User: The target is mitochondrial rRNA methyltransferase 2 from Osteoglossocephalai.

Target sequence: MWMFSLQRRYLHSSLCLMKKLKGKTPAEQRWLRRQLKDPYVKASQVQNFRCRSAFKLLEIDDKFRLLQPGYTVVDCGAAPGAWSQVAVQRVNSDVTDPELPRGMVVGIDLLNIPPLDGAHFLSSCDVTDPATHAKLLELLPHGKAHVILSDMAPNASGFREMDHEKLITMCLSLIDLAEKILQPQGSLLCKYWDGILAHKLQETLSSVFSSVRTLKPDSSRKDSAERYFLARMYRRPIK

Starting minibinder: NESAADKKKRYAEYKKEHKELDKAHKRKIAAVEAQGDSPASDQRKMQLHLQDAPQLIALVNKYLFQ

Structure prediction before any mutation:
């Protein structure tokens, strides 16, 4: 049964692959074919992730292609490093394919993040702290990133409404980070919990991104309030 | 450790101040929209969202991150 499920996914992925290859270089086409074609490689990658949240980013990136070889990615709330593992694979920051551009992955967390080949971690760092922003500006190529990722969550308070509003404001603080480090046309992907302030976050993202979508990955539990905003085509306000 | 009742009280105080902050923000946005749609009015609304977001963040930090 498990092998039949993987084979069906592989066949479906082959049909989607033809659409995804349009407009790609030969090196990019070879890379895409490897990532999507081998069910045993895909199953092995899934088994090696540090936590199950990696599946949510894999699902989103398979559909929207936020992460490409050569991209610089900042992973906010990165501990234990599961989204960083996905990003390293997708941007080629470990140079698994020497024919593709080398990307960069920087993970940030208040917690310690276990080392990961192909990633640079700012452990014990607060993403809202100007000192952390200064470290990022020095580390990032030209002080810029293509993508900001956030799987951050506050400690549970026992009150859903309070936790919702806490997470919304943590996500709002990423707009300040984006002003400093997100390149024009860059993307932001952030986890939030649905609730009364979700529209406030969406409106504020829409003021600086040309496209904002709400996402509910299939790998999220159906009864959870967990959602993602995918904000694309970053634009700075004109003075 | 804070009791559930104390958390509810802090949240209620926060909601009162949040309502006033939201009213002020909506009033500013409405004033810009009353001047018509233009690239200049879009830029002013963008600036208002960016200016007012730190006020909401500060309010949440004051009451909800304890």
């Amino acid at each position: 049964m498990w092998m039949f499920s993987l084979q069906r996914r592989y066949l479906h992925s082959s049909l989607c692959l033809m659409k995804k290859l349009k407009g790609k270089t030969p090196a990019e086409q070879r890379w895409l074919r490897r990532q999507l074609k081998d069910p045993y490689v895909k199953a092995s990658q899934v088994q090696n992730f540090r936590c199950r949240s990696a599946f949510k980013l894999l699902e989103i990136d398979d559909k929207f292609r936020l992460l490409q070889p050569g991209y610089t990615v900042v992973d906010c709330g990165a501990a234990p490093g599961a989204w960083s593992q996905v990003a390293v694979q997708r941007v080629n920051s470990d140079v698994t394919d020497p024919e593709l551009p080398r990307g960069m992955v920087v993970g940030i967390d208040l917690l310690n993040i276990p080392p990961l080949d192909g990633a640079h971690f700012l452990s014990s760092c607060d993403v809202t702290d100007p000192a952390t922003h200064a470290k990022l500006l020095e580390l990032l190529p030209h002080g810029k990133a293509h993508v900001i990722l956030s799987d951050m969550a506050p400690n549970a308070s026992g009150f859903r409404e309070m936790d919702h509003e806490k997470l919304i404001t943590m996500c709002l603080s990423l707009i300040d980070l984006a002003e400093k480090i997100l390149q024009p046309q860059g993307s932001l992907l952030c986890k939030y919990w649905d609730g009364i302030l979700a529209h406030k976050l969406q409106e504020t993202l829409s003021s600086v991104f040309s496209s904002v979508r709400t996402l509910k990955p299939d790998s999220s539990r159906k009864d959870s309030a967990e959602r993602y905003f995918l904000a694309r085509m970053y634009r700075r306000p004109i003075k | 450790n804070e009791s559930a009742a104390d958390k509810k009280k802090r949240y209620a105080e926060y909601k009162k101040e949040h309502k006033e902050l939201d009213k002020a923000h909506k009033r500013k946005i409405a004033a810009v929209e009353a001047q018509g749609d233009s690239p200049a009015s879009d830029q002013r609304k963008m600036q208002l969202h960016l200016q007012d977001a730190p006020q909401l963040i500060a309010l949440v930090n004051k009451y909800l991150f304890q």

Every verdict on binding is a prediction from a modelled interface, so neither structures nor outcomes are measured.

If the binder carried Q43G, would its binding get stronger?

Expert: No, it is predicted to weaken instead. Gln43, in the binder's second helix, only grazes target Ile238, and the variant cannot be placed reliably. Glycine tends to destabilize helices, which may matter more than that small contact.

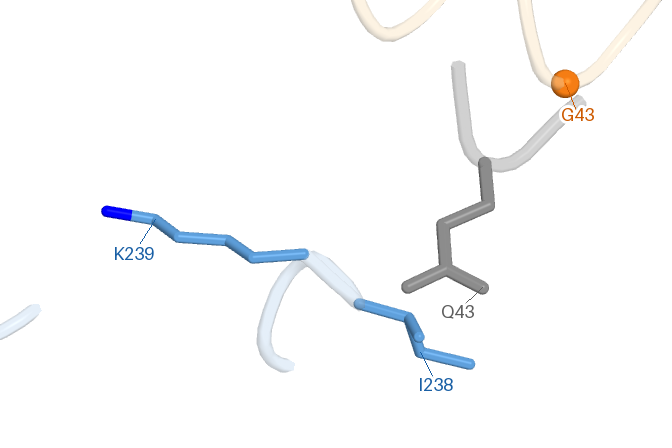
Q43G near target Ile238 and Lys239, with the old side chain gray, the new one orange and target residues blue. The close-ups each come from a single predicted structure, whose polar contacts are dashed; only those that persist from model to model count as bonds in the text.

User: Is the effect of A4D+L64F on affinity positive, negative, or null?

Expert: Strongly negative, by prediction. Ala4, in the binder's first helix, brushes target Phe159. Leu64, in its second, rests against target Met162 and Lys166, and its backbone hydrogen-bonds to that lysine. The variant's pose is uncertain. A rigid ring may fit poorly at position 64, but this round cannot separate the mutations.

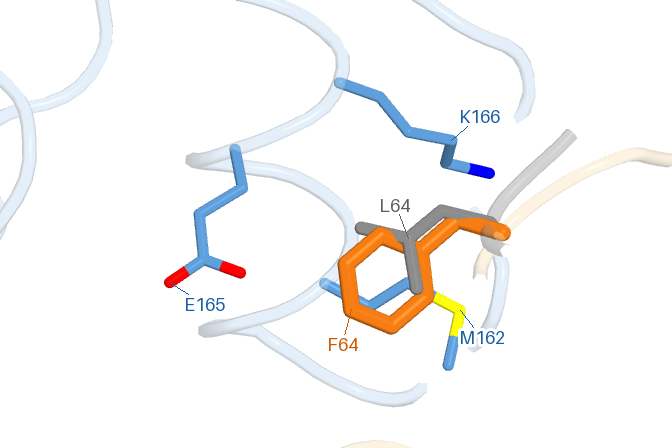
L64F beside target Met162, Glu165 and Lys166.

User: Y11K: good idea or bad idea for binding?

Expert: Bad idea; predicted binding drops sharply. Tyr11, in the binder's first helix, lies against target Glu161, Met162 and Glu165 and hydrogen-bonds to Glu165. Lysine might seem suited to those acids, yet no dependable pose emerges. A positive charge apparently cannot replace the broad ring and its hydroxyl.

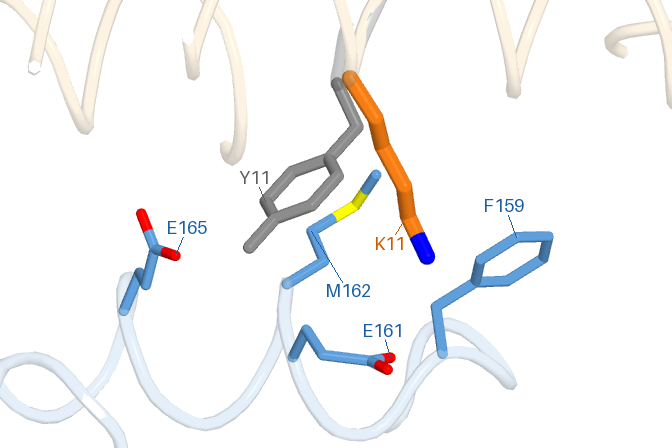
Y11K laid onto the earlier design's pose, with target Phe159, Glu161, Met162 and Glu165.

User: Is the M46F+L50F variant a stronger binder?

Expert: No, it is expected to be weaker. Along the binder's second helix, Met46 meets target Ser207, while Leu50 meets target Val208 and Pro237. The new contacts are unclear. Both positions stay hydrophobic, so shape or bulk is the likely problem, though either mutation could be responsible.

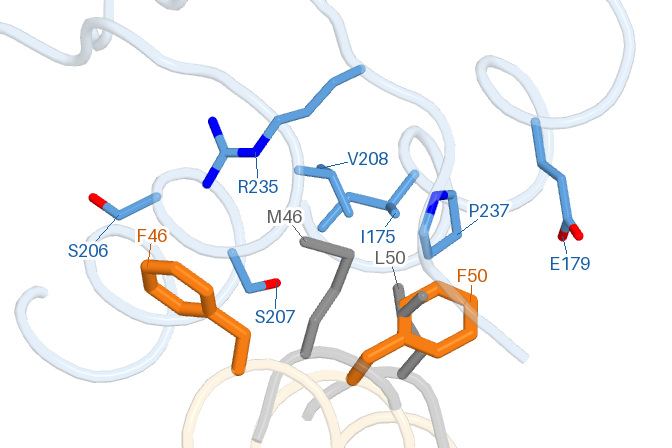
M46F+L50F with target Ile175, Glu179, Ser206, Ser207, Val208, Arg235 and Pro237.

User: How does I57V fare against the target compared with the running best?

Expert: It fares worse in the prediction. Ile57, in the binder's second helix, sits against target Leu172 and Ser173. Valine is a carbon smaller and may fill that space less well, though there is no trustworthy pose to confirm it.

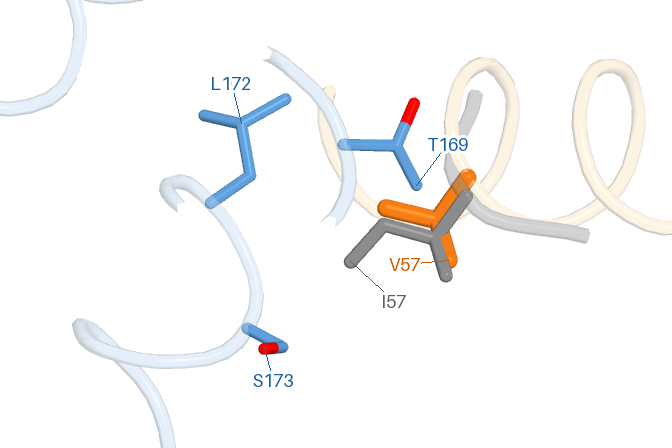
I57V with target Thr169, Leu172 and Ser173.

User: If the binder carried R10L+L64S, would its binding get stronger?

Expert: No, modelled binding weakens. Arg10, in the binder's first helix, hardly reaches target Met162, whereas Leu64 packs against target Met162 and Lys166. Small, polar serine would plausibly give up that packing, but the variant's placement is unresolved and R10L may contribute.

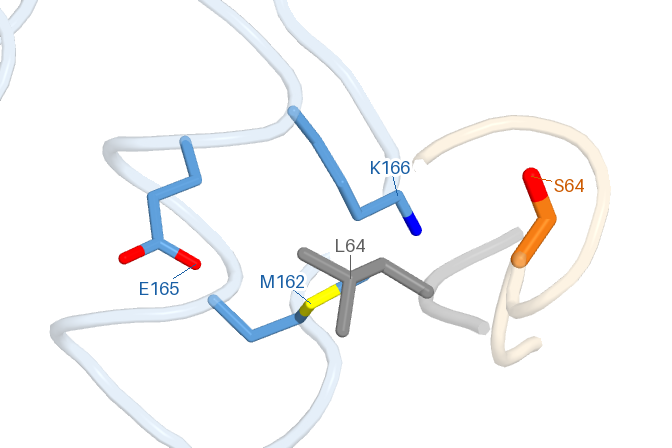
L64S beside target Met162, Glu165 and Lys166.

User: Is the effect of H18L on affinity positive, negative, or null?

Expert: Positive, with a large predicted gain. His18, in the binder's first helix, only skims target Leu197, while leucine settles against it. Binder Leu56 also gains contact with target Leu172. A nonpolar side chain probably suits this greasy neighbour better than a polar ring does. H18L is carried forward as the running best.

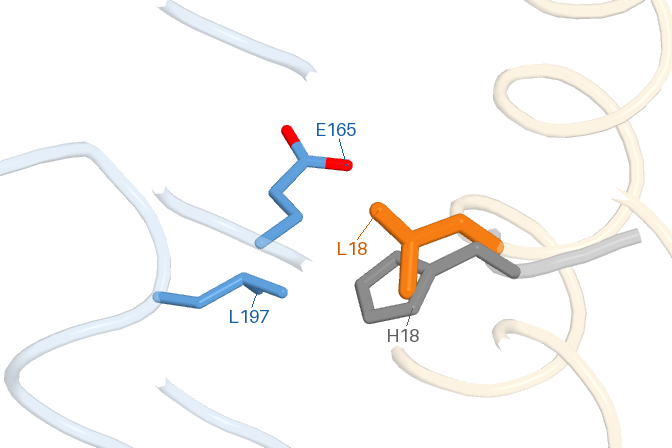
H18L with target Glu165 and Leu197.

User: K7R: good idea or bad idea?

Expert: Neither, really. Predicted binding holds steady. Lys7, in the binder's first helix, hydrogen-bonds to the backbone of target Ser157 and leans on target Phe159. Arginine lies against target Met162 instead, and binder Leu56 picks up target Leu197. The exchanges seem to balance, and Lys7 stays.

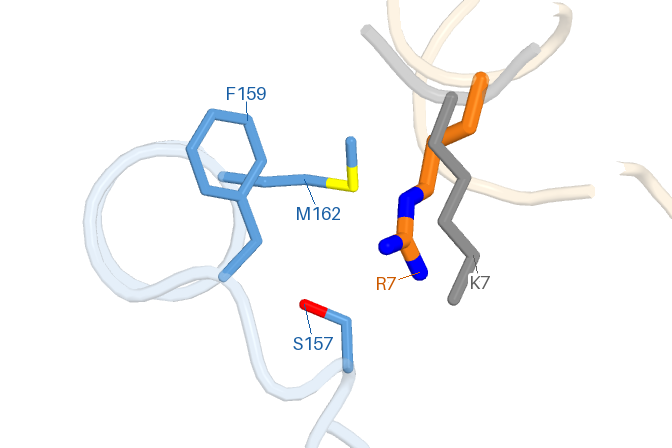
K7R with target Ser157, Phe159 and Met162.

User: Is the L18F variant a stronger binder?

Expert: No, it is computed to be weaker. The ring keeps leucine's contact with target Leu197 and adds target Lys200. Binder Met46, Leu50 and Val60 gain contacts too, but binder Leu56 loses target Leu172 and Lys200, and binder Ile57 loses target Thr169. The larger side chain may disturb the second helix's fit. Leu18 stays.

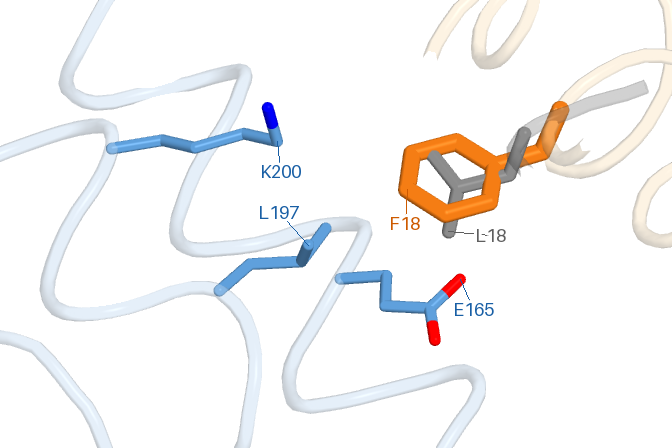
L18F with target Glu165, Leu197 and Lys200.

User: How does I57Q compare with the running best?

Expert: Its predicted binding is worse. Glutamine touches target Thr169 and Leu172 just as isoleucine does, while binder Leu56 shifts from target Leu172 to Leu197. The contacts alone explain little, but a polar amide is probably a poorer partner for target Leu172.

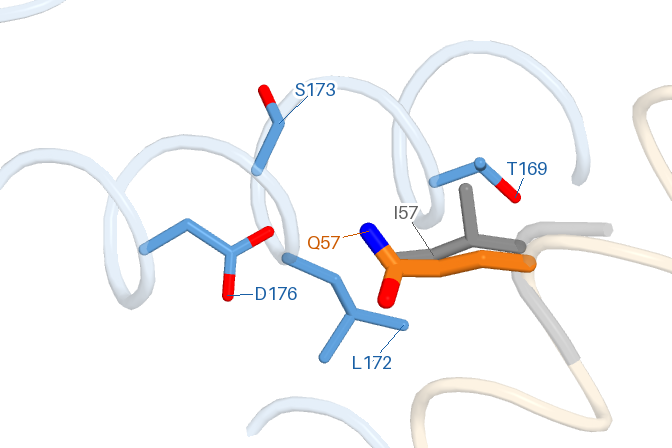
I57Q with target Thr169, Leu172, Ser173 and Asp176.

User: If the binder carried I57L, would its binding get stronger?

Expert: No, it is predicted to weaken greatly. Binder Ile57 nestles against target Thr169 and Leu172, and the leucine variant finds no convincing pose. These side chains share size and greasiness but branch differently. Together with the valine and glutamine results, this suggests that the site favors isoleucine's particular shape.

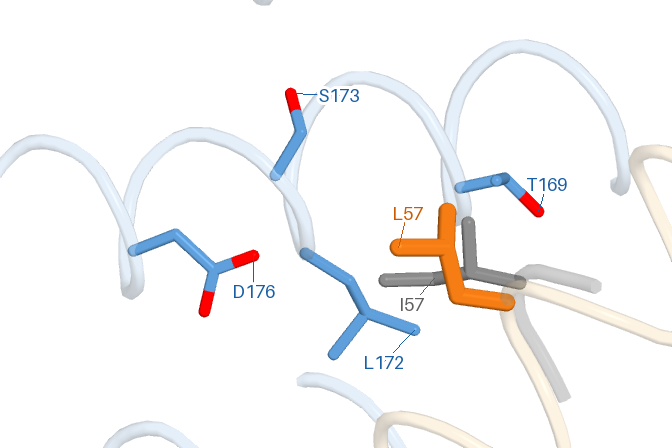
I57L with target Thr169, Leu172, Ser173 and Asp176.

User: Is the effect of H49D on affinity positive, negative, or null?

Expert: Negative, with a large computed loss. His49, in the binder's second helix, rests on target Glu203. Aspartate would put a negative charge beside that acid, so repulsion is a reasonable inference, although the variant's geometry is uncertain.

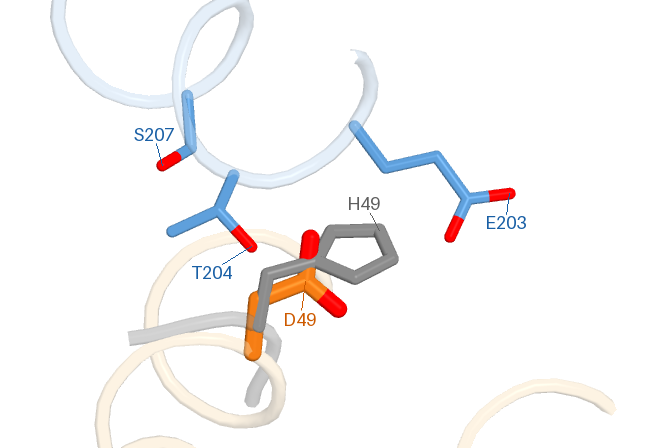
H49D laid onto the earlier design's pose, with target Glu203, Thr204 and Ser207.

User: A4D+A30E: good idea or bad idea for binding?

Expert: Good idea, predicted affinity rises. Both mutations lie in the binder's first helix. Asp4 packs against target Phe159, which alanine only brushes, while position 30 has no consistent target contact before or after. Binder Leu50 gains target Ser207, and binder Leu56 trades target Leu172 for Leu197.

Neither mutation can be credited alone, and both join H18L in the running best. The result also casts suspicion on L64F in the earlier pairing with A4D, though the backgrounds differ.

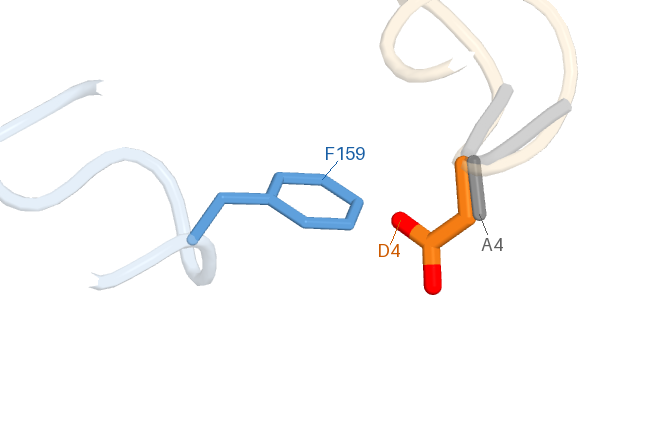
A4D beside target Phe159.

User: Is the P54H variant a stronger binder?

Expert: Yes, much stronger in the prediction. Pro54, in the binder's second helix, makes no lasting contact with the target, whereas histidine hydrogen-bonds to target Asp176. Removing proline may also relieve strain, since proline cannot donate a helix's usual backbone hydrogen bond.

Nearby, binder Met46 gains target Val208 and Pro237, binder His49 moves from target Glu203 to Ser207, and binder Leu50 lets go of that serine. P54H joins the running best.

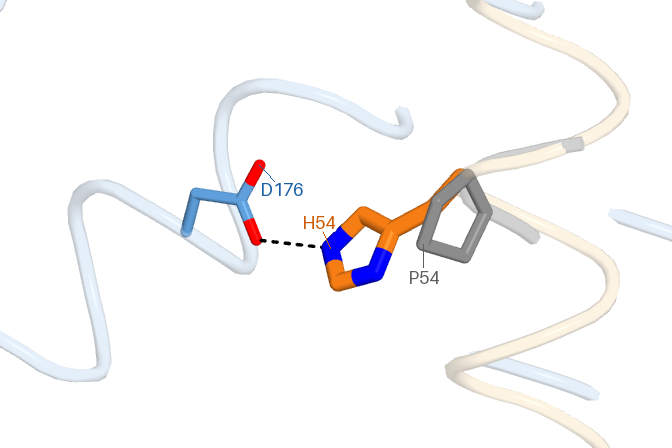
P54H beside target Asp176.

User: How does A53I fare compared with the running best?

Expert: It is predicted to fare far worse. Ala53, in the binder's second helix, touches target Leu172. Isoleucine keeps that contact and reaches target Ile175 and Thr204. Binder Tyr11 and Leu56 gain contacts, but binder Ile57 loses target Thr169 and binder Val60 loses target Lys166. The added bulk may wedge the helix away from its seat.

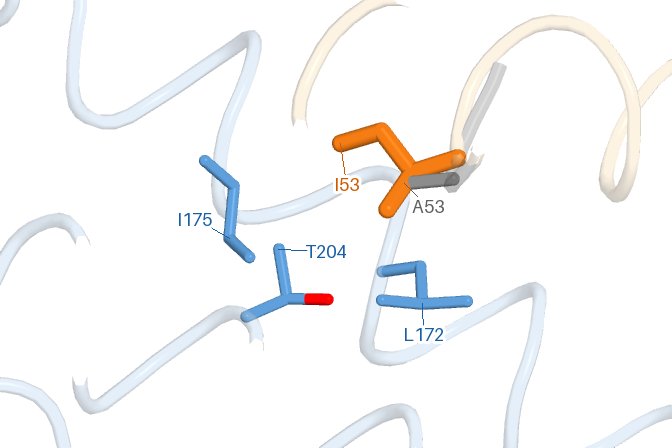
A53I with target Leu172, Ile175 and Thr204.

User: If the binder carried Q43I, would its binding get stronger?

Expert: No, binding is expected to stay about the same. In the running best, binder Gln43 hydrogen-bonds to the backbone of target Ile238, which isoleucine merely grazes. That bond seems to contribute little, consistent with glycine's earlier cost arising from helix flexibility. Gln43 stays.

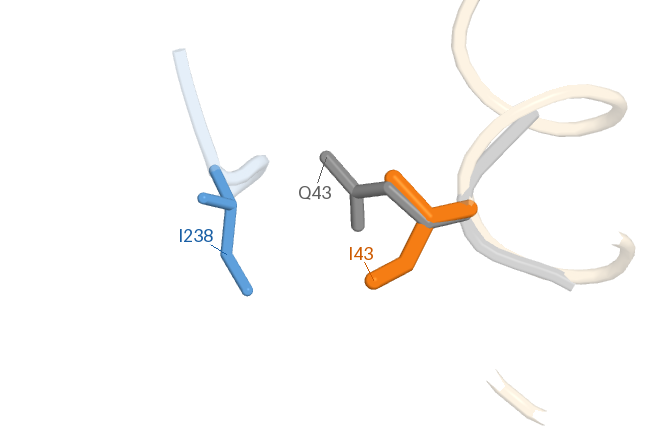
Q43I beside target Ile238.

User: Is the effect of A53Y on affinity positive, negative, or null?

Expert: Negative, with a steep predicted drop. Beyond alanine's contact with target Leu172, tyrosine reaches target Ile175, Asp176 and Thr204 and hydrogen-bonds to Asp176. Binder Tyr11 gains target Glu161, but binder Val60 again loses target Lys166. As with isoleucine, crowding probably outweighs the extra contacts. Ala53 stays.

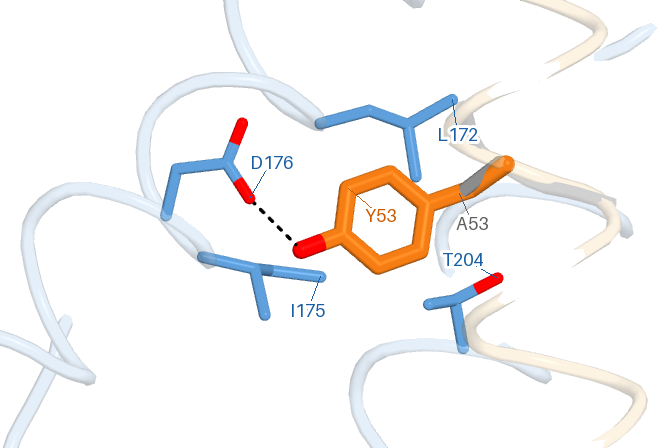
A53Y with target Leu172, Ile175, Asp176 and Thr204.

User: Which design is best overall?

Expert: The one carrying A4D+H18L+A30E+P54H. It is predicted to bind far better than the starting design, and its interface is modelled with confidence.

Final sequence: NESDADKKKRYAEYKKELKELDKAHKRKIEAVEAQGDSPASDQRKMQLHLQDAHQLIALVNKYLFQ

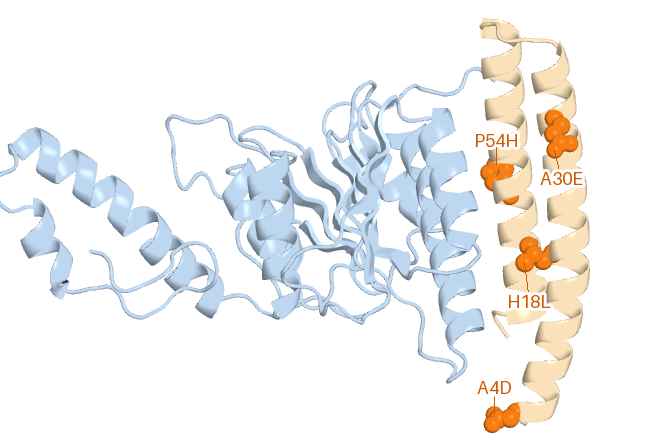
The whole final complex, with the target pale blue, the binder pale orange and the side chains that differ from the start as orange spheres.

User: What does this target want from a binder?

Expert: On the binder's first helix, the predictions favor tyrosine over lysine at position 11, where it joins Tyr14 in hydrogen-bonding to target Glu165. At position 18 they prefer leucine to histidine or phenylalanine, although its packing on target Leu197 is not among the final model's main contacts. Asp4 and Glu30 are supported only as a pair. Binder Asp22 and, on the second helix, Asp52 form salt bridges to target Lys200, but neither is tested by mutation.

The second helix carries most of the packing. The predictions favor small Ala53 against target Leu172, a hydrogen-bonding His54 facing target Asp176, and Ile57 across target Thr169, Leu172 and Ser173. On either side, binder Met46 and Leu50 cover target Val208 and Pro237, and binder Leu64 covers target Met162 and Lys166. Nonaromatic hydrophobic residues seem to suit these three positions, though the evidence comes from paired mutations.

Binder positions 7 and 43 tolerate arginine and isoleucine respectively. The predictions disfavor glycine at 43, aspartate at 49, bulk at 53, proline at 54 and even close relatives of isoleucine at 57. On this surface, they favor a side chain that fits its space over one that simply touches more of the target.